The target was the 2Fe-2S ferredoxin YfaE from Enterobacterales.

Target sequence: MKAWLRRKNDSKKLEINYQGTTFIGNNQQILLEQLEMQGLRIPYSCRAGICGACRLTLESGEVSPLKASAIGKDGTVLACSCIPSSDVVLG

Starting nanobody, numbered sequentially rather than by an antibody scheme: QVQLVEYGGGSVQAGGYLRLSCVASGSDLNIIWSGWYRQAPGKERELVASILSDGGTDYADSVKGRFTISRDNAKNTVYLQMNSLKPEDTAVYYCAALAASPGYTLYWGQGTQVTVSS

Predicted complex (target, then binder):
């Protein structure tokens, strides 16, 4: 029986570490929104992933990108254009 | 709350085409981004195509020129036209939608299987 697979929209708690500070986030909201909810000030200009101002280093973990450029080839992510999919450590 | 249902999956021969649709329902919808992801067995889920509320689109390199995302706002439906299908396109396809309220939340559909035979 696989009826529980139909509940993929259930929020999952996960740990977000930003520059040594850890808080509980989730796998449903944009990373930038979750950082801002903690009072962290992340630079951004466009919130659409174009300008690159919200780029952070992803030291560990995974994210779901909202556009191809949200995951950089250099191990960075655009906080405004991705959602954590596991515990993440951000630089 | 937003609920998404995918339609249009199935089996097709290589070189064929399919059109997926994703119907959104719920109250108080403010969808600002929609996208299609796919996941093949043993692989990570990958973004295939996306469309912003202003009409801007983005595509994975592996599908550029073959897939087209579009939206019909009157029907709250997002489409993925898939042409020139290859066996590598075999996957479960998931639609997703980002609602601005509350809090820029992403909702997922349950997925529809696409199988491309050689």
């Amino acid at each position: 029986m696989k009826a529980w697979l139909r509940r993929k929209n259930d929020s999952k708690k996960l740990e977000i570490n930003y520059q040594g500070t850890t808080f509980i986030g989730n796998n449903q909201q944009i990373l930038l929104e979750q950082l801002e909810m903690q009072g962290l000030r992340i630079p951004y200009s466009c919130r659409a992933g174009i300008c690159g101002a919200c780029r952070l280093t992803l030291e560990s973990g995974e994210v779901s990108p909202l556009k191809a450029s949200a995951i950089g080839k250099d191990g960075t992510v655009l906080a405004c254009s991705c959602i954590p999919s596991s515990d993440v450590v951000l630089g | 709350q937003v609920q998404l249902v995918e339609y249009g999956g199935g089996s097709v021969q290589a070189g064929g085409y399919l059109r997926l649709s994703c119907v959104a329902s719920g109250s108080d919808l403010n969808i600002i981004w929609s996208g299609w992801y796919r996941q093949a067995p043993g692989k990570e889920r990958e973004l295939v195509a996306s469309i912003l509320s202003d009409g801007g689109t983005d595509y994975a390199d592996s599908v550029k020129g073959r897939f087209t995302i579009s939206r019909d706002n009157a029907k709250n439906t997002v489409y993925l036209q898939m042409n020139s299908l290859k066996p590598e396109d075999t996957a479960v396809y998931y639609c997703a939608a980002l609602a601005a309220s509350p809090g820029y939340t992403l909702y997922w559909g349950q997925g529809t299987q696409v199988t491309v035979s050689s």

All structures were modeled, and every binding outcome is a prediction drawn from them, not a measurement.

## Step 1: L98E/G103N/T105L

In the binder's CDR3, L98 lay against target I30, the G103 backbone hydrogen-bonded to target Q29, and T105 touched target Q28. Replacing all three was predicted to be very harmful, and the starting design remained the incumbent. No reliable pose emerged. A carboxylate beside hydrophobic I30 may have been costly, but no edit was isolated.

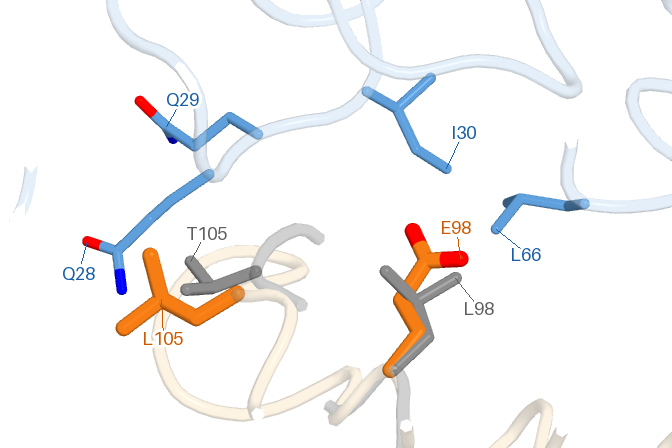
L98E and T105L overlaid on the earlier pose near target Q28, Q29, I30 and L66, with old side chains gray, new ones orange and target residues blue. Throughout, dashed lines are the polar contacts of just the one model drawn; a bond that most other predictions lack is treated as absent in the text.

## Step 2: S50L/G103N/Y107F

G103N was combined with edits at CDR2 S50, which grazed target L66, and CDR3 Y107, which grazed target N9. Computed binding went down sharply, and the variant was discarded. It could not be placed with confidence. Both rejected variants shared G103N, making that edit suspect without proving it responsible.

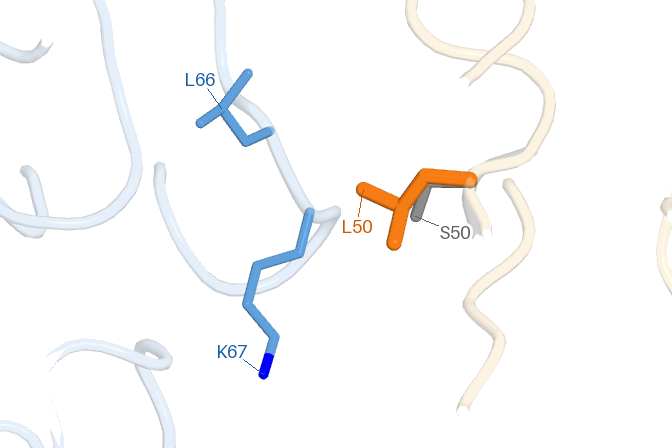
S50L overlaid on the earlier pose near target L66 and K67.

## Step 3: L106Y

CDR3 L106 formed a backbone-to-backbone hydrogen bond with target Q28 and rested on target I83. Tyrosine was predicted to be harmless but offered no gain, so leucine stayed. Y106 preserved both contacts and also reached target S64 and L66, while binder L98 moved from target I30 to L66. The site apparently had room for a larger hydrophobic side chain.

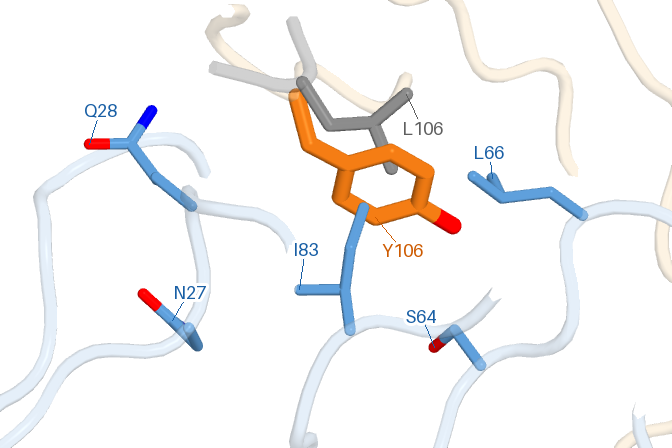
L106Y with target N27, Q28, S64, L66 and I83.

## Step 4: Y104R

CDR3 Y104 lay against target I30 and E33 and shared a backbone hydrogen bond with I30. The arginine variant was a better predicted binder and became the incumbent. R104 traded those contacts for a salt bridge with E33, on a target helix. Binder L106 also engaged target Q28 more closely, and Y107 settled against target N9. Pairing the acidic side chain with a positive charge probably outweighed the lost aromatic packing.

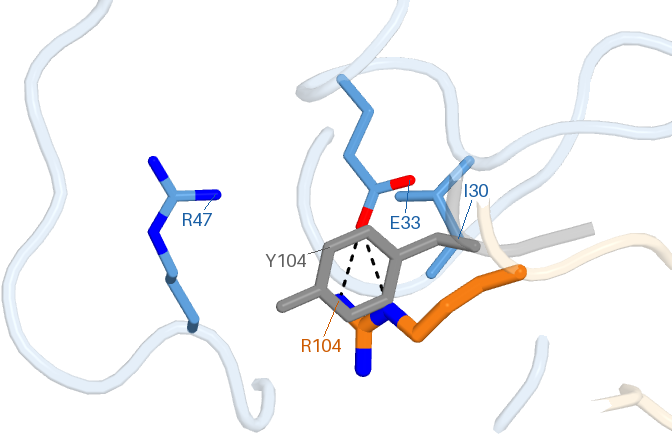
Y104R with target I30, E33 and R47.

## Step 5: S50A/L106E/Y107V

In the incumbent, S50 brushed target L66, L106 bonded to target Q28 and touched I83, and Y107 contacted target N9. The triple edit was computed to be highly unfavorable and was dropped. It yielded no dependable pose. Glutamate would suit the nonpolar I83 surface poorly, although the two smaller side chains could also have contributed.

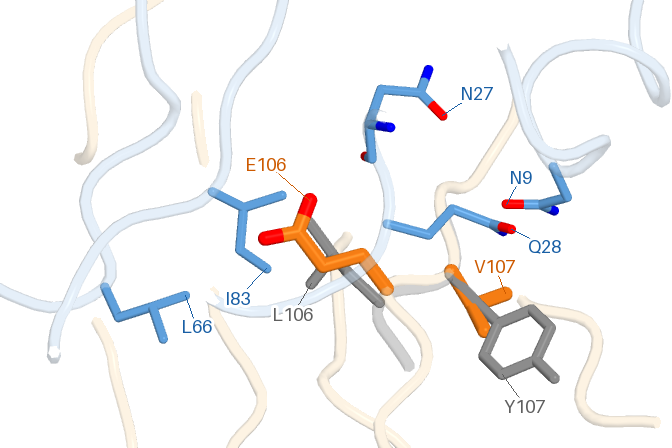
L106E and Y107V overlaid on the earlier pose near target N9, N27, Q28, L66 and I83.

## Step 6: L98A/T105V/Y107F

Binder L98 now only skimmed target I30, L66 and I83, while T105 met target Q28 and Y107 met target N9. This variant was a much poorer predicted binder and was not kept. Its placement was uncertain. Alanine may have left a gap beside the three hydrophobic residues, but the loss of two hydroxyl groups was another possible cause.

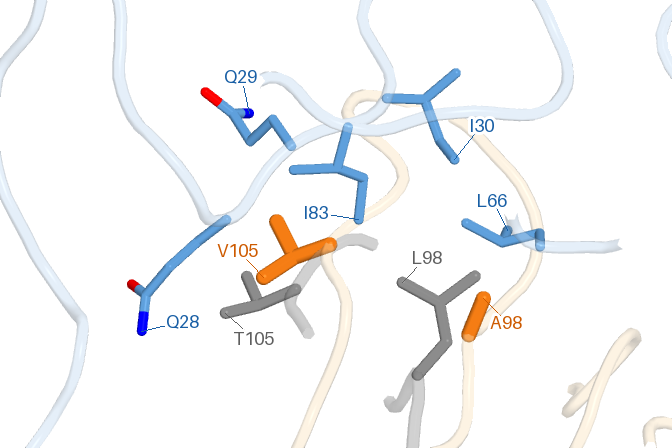
T105V and L98A with target Q28, Q29, I30, L66 and I83.

## Step 7: W33I

CDR1 W33 rested on target L66 and hydrogen-bonded to its backbone. With isoleucine, computed binding went down steeply, so tryptophan was retained. I33 still touched L66 but lacked the indole NH needed for the bond. The pose shifted, breaking the salt bridge between binder R104 and target E33 despite new contacts elsewhere. Tryptophan may therefore have helped orient the binder.

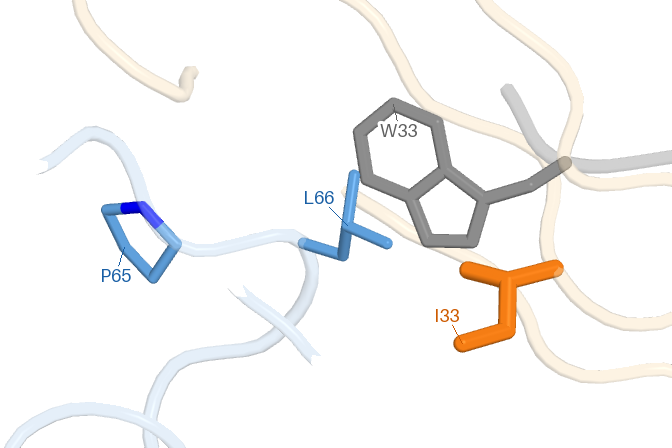
W33I with target P65 and L66.

## Step 8: P102T

CDR3 P102 had no persistent contact with the target. Threonine left computed binding essentially unchanged and was not adopted. It made no steady contact either, and the loop apparently did not depend on proline's rigidity.

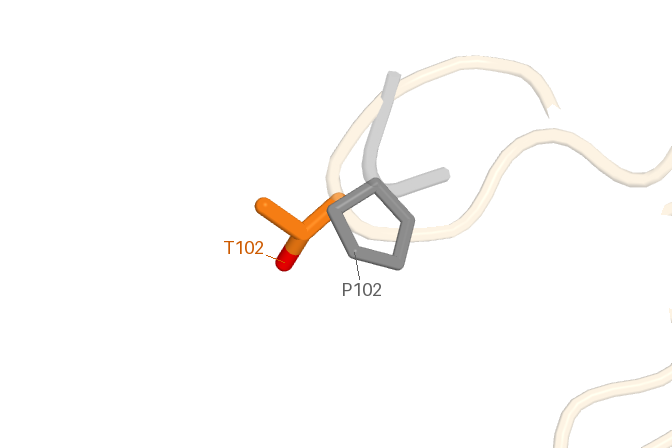
P102T, with no target residue close enough to draw.

## Step 9: W33I/S34M/T105L

W33I, at the contact with target L66, was joined by edits at CDR1 S34, which had no steady partner, and T105, beside target Q28. The combination was predicted to be harmful and was rejected. I33 again lacked the bond to L66, M34 made no lasting contact, and L105 touched target Q28 and Q29. The missing bond was the likeliest cause, though the decline was smaller than with W33I alone.

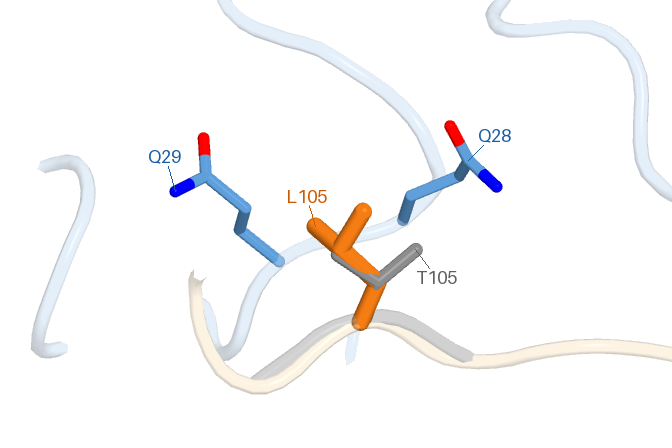
T105L with target Q28 and Q29.

## Step 10: L98I/L106V/Y107R

These edits replaced binder L98, at the edge of target I30, L66 and I83; L106, on target Q28 and I83; and Y107, on target N9. The result was a poorer predicted binder, and the incumbent stood. I98 packed against I30 and L66, and V106 kept its main contacts but lost one hydrogen bond to Q28. R107 found no steady partner. Either loss could have outweighed the closer packing at position 98.

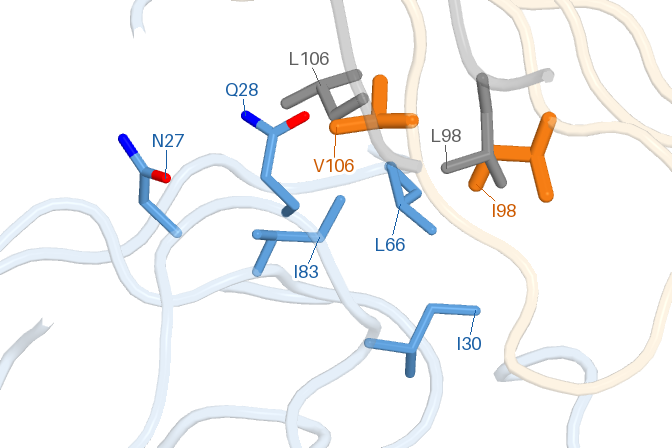
L106V and L98I with target N27, Q28, I30, L66 and I83.

## Step 11: S34M/A100Y/G103S

Neither S34 nor CDR3 A100 steadily touched the target, whereas G103 bonded to target Q29 through its backbone. Computed binding went up, and all three edits joined Y104R in the incumbent. S103 hydrogen-bonded to Q29 through its side chain, binder R104 added packing against target I30, and framework Q110 reached target W4. M34 and Y100 made no lasting contact, but may have shaped the loops. The gain could not be assigned to one edit.

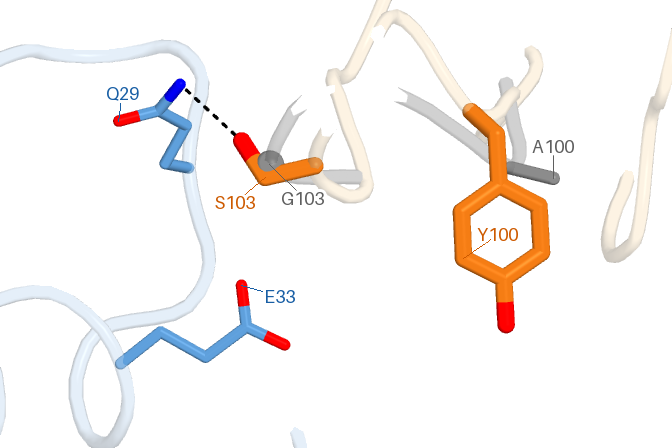
G103S and A100Y with target Q29 and E33.

## Step 12: D28S

The binder's D28, in CDR1, lay outside the interface. Serine was computed to be neutral and was not carried forward. It also stayed clear of the target, suggesting that this charge mattered little.

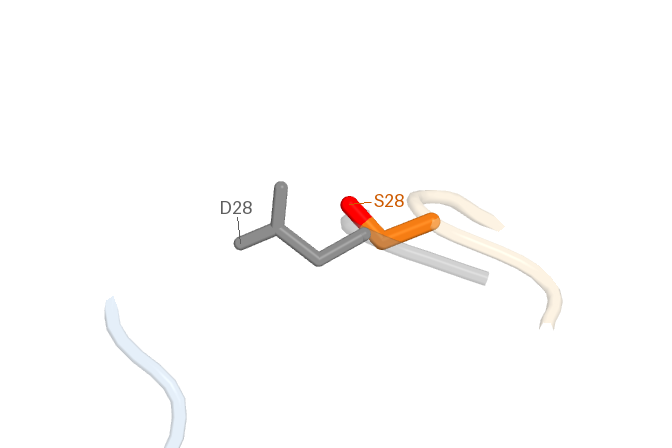
D28S, with no target residue within drawing range.

## Step 13: D58R

CDR2 D58 lay against target K67 and hydrogen-bonded to the backbone of target A68. The charge reversal was predicted to be severely harmful, and aspartate stayed. No credible pose was obtained. Arginine probably repelled the lysine and could not replace the carboxylate as a hydrogen-bond acceptor.

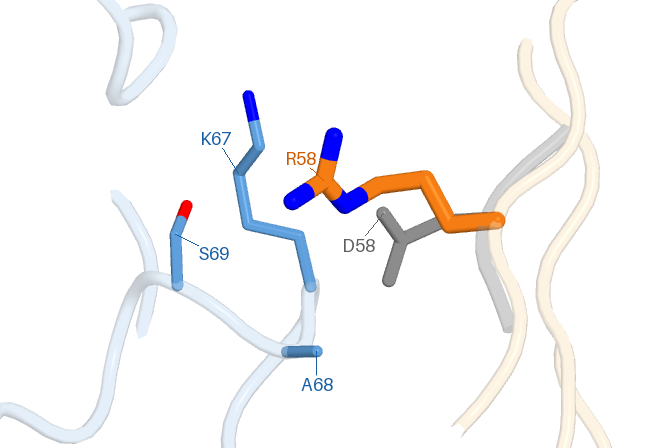
D58R overlaid on the earlier pose near target K67, A68 and S69.

## Step 14: G56S

CDR2 G56 had no regular target partner. Serine was predicted to be harmless, with no advantage that would displace the incumbent. S56 formed no contact, and binder Q110 lost touch with target W4, which suggested that this peripheral contact was dispensable.

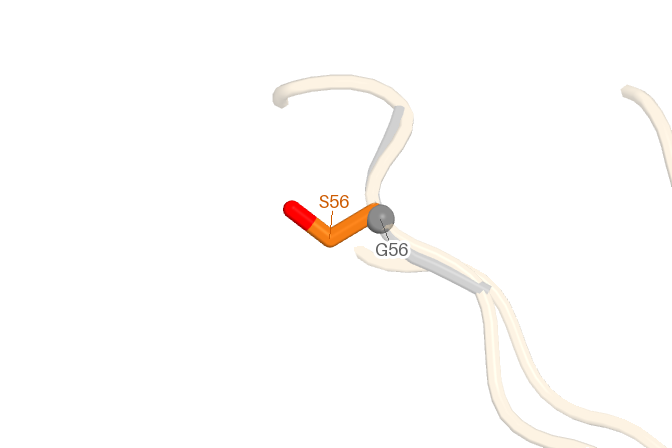
G56S, with no target residue near enough to show.

## Step 15: L52D/A99V/T105L

CDR2 L52 and CDR3 A99 made no steady target contacts, while T105 rested on target Q28. Computed binding stayed about level, and the edits were not kept. D52 and V99 remained out of contact. L105 spanned target Q28 and Q29, but the bond from binder S103 to Q29 disappeared. Added packing may have offset that loss.

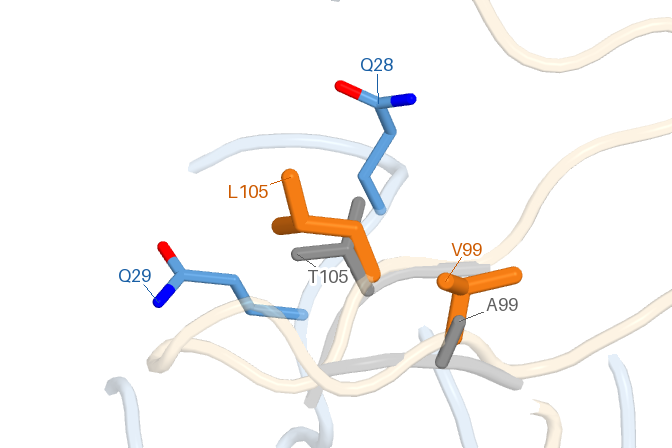
T105L and A99V with target Q28 and Q29.

## Step 16: Y107Q

Binder Y107 packed against target N9. Glutamine was computed to be strongly unfavorable and was rejected. Q107 only grazed target Q28. Neighboring binder W108 still touched N9 but lost its backbone hydrogen bond to it, and R104 lost its packing on target I30. The ring may have steadied this end of CDR3, although the contacts did not fully explain so large a drop.

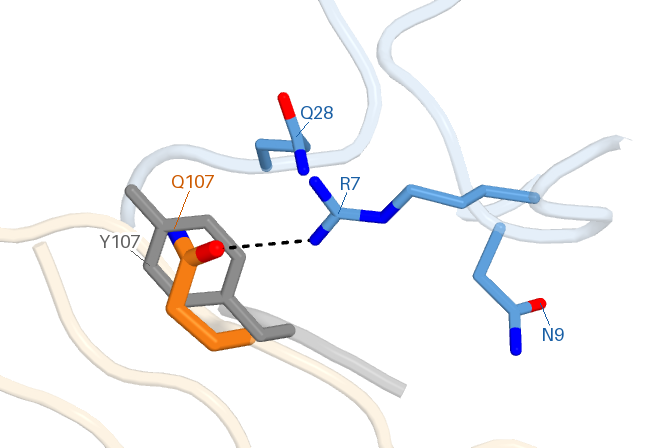
Y107Q with target R7, N9 and Q28.

## Step 17: W33F

This edit put a smaller aromatic ring in place of the tryptophan that touched and hydrogen-bonded to target L66. The variant was a poorer predicted binder and was set aside. F33 kept the packing but not the bond, and framework Y37 and L47 lost packing on target S64 and P65, respectively. Aromatic character alone appeared insufficient.

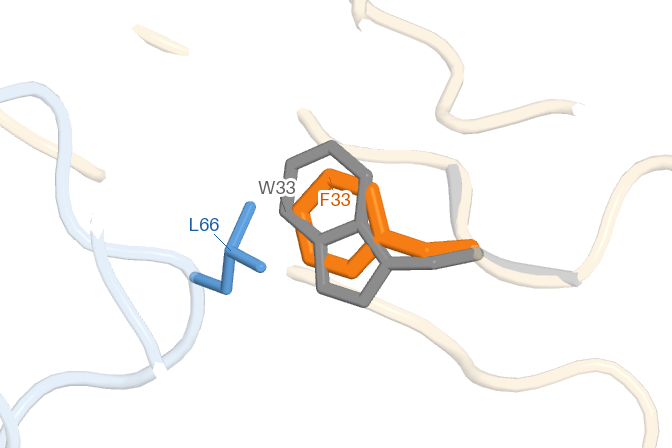
W33F with target L66.

## Step 18: L98T

Binder L98 made only light contact with target I30, L66 and I83. Threonine sent computed binding far down, and leucine was retained. The complex had no trustworthy pose. Alongside the earlier glutamate and alanine variants, this suggested a need for hydrophobic bulk, perhaps partly to support CDR3. Only isoleucine had preserved a pose.

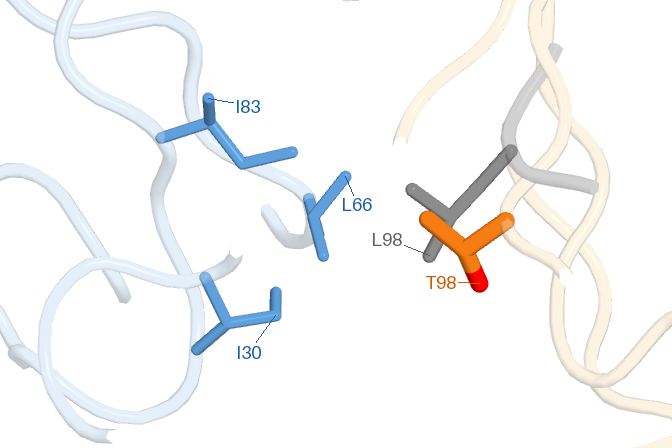
L98T with target I30, L66 and I83.

## Step 19: W33M

Flexible, nonpolar methionine replaced the tryptophan bonded to the backbone of target L66. The edit was predicted to be harmful, leaving the incumbent in place. M33 touched L66 without bonding to it, and packing on target S64, P65 and Q28 diminished. Like isoleucine and phenylalanine, it lacked both tryptophan's size and its hydrogen-bond donor, either of which may have mattered.

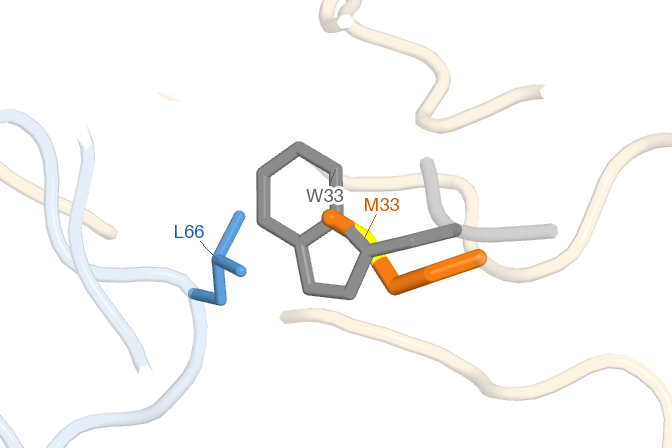
W33M with target L66.

## Final design and target preferences

The best design, from step 11, carried S34M/A100Y/G103S/Y104R. It was a far better predicted binder than the start, with moderate confidence in its modeled interface.

Final sequence: QVQLVEYGGGSVQAGGYLRLSCVASGSDLNIIWMGWYRQAPGKERELVASILSDGGTDYADSVKGRFTISRDNAKNTVYLQMNSLKPEDTAVYYCAALAYSPSRTLYWGQGTQVTVSS

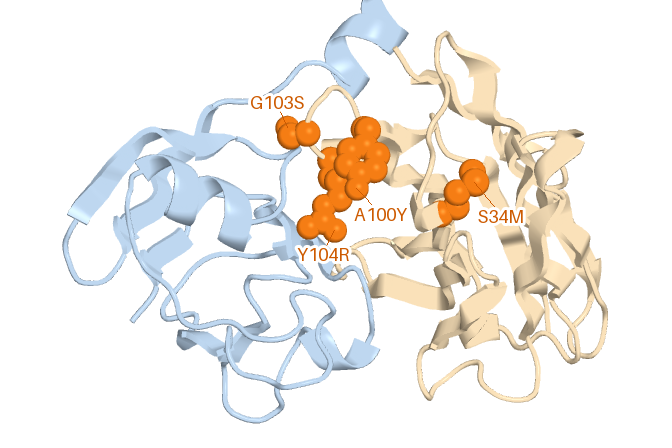
The final complex, with the target pale blue, the binder pale orange and side chains that differ from the start as orange spheres.

The predictions favored a binder that hydrogen-bonded to the exposed backbone of target P65 through A68, using Y37, W33, S50 and D58. Tryptophan was preferred at binder position 33, and aspartate over arginine at 58, beside target K67.

In CDR3, they favored arginine at 104 for target E33, leucine at 98 near the hydrophobic I30, L66 and I83, a large hydrophobic residue at 106 with its backbone paired to target Q28, and tyrosine at 107 against target N9. Serine at 103 suited target Q29, though its benefit was never isolated. Binder positions 28, 56 and 102 tolerated the small polar residues tried.

The models argued against purely nonpolar replacements for W33, a positive charge at 58, small or polar residues at 98, and glutamine at 107.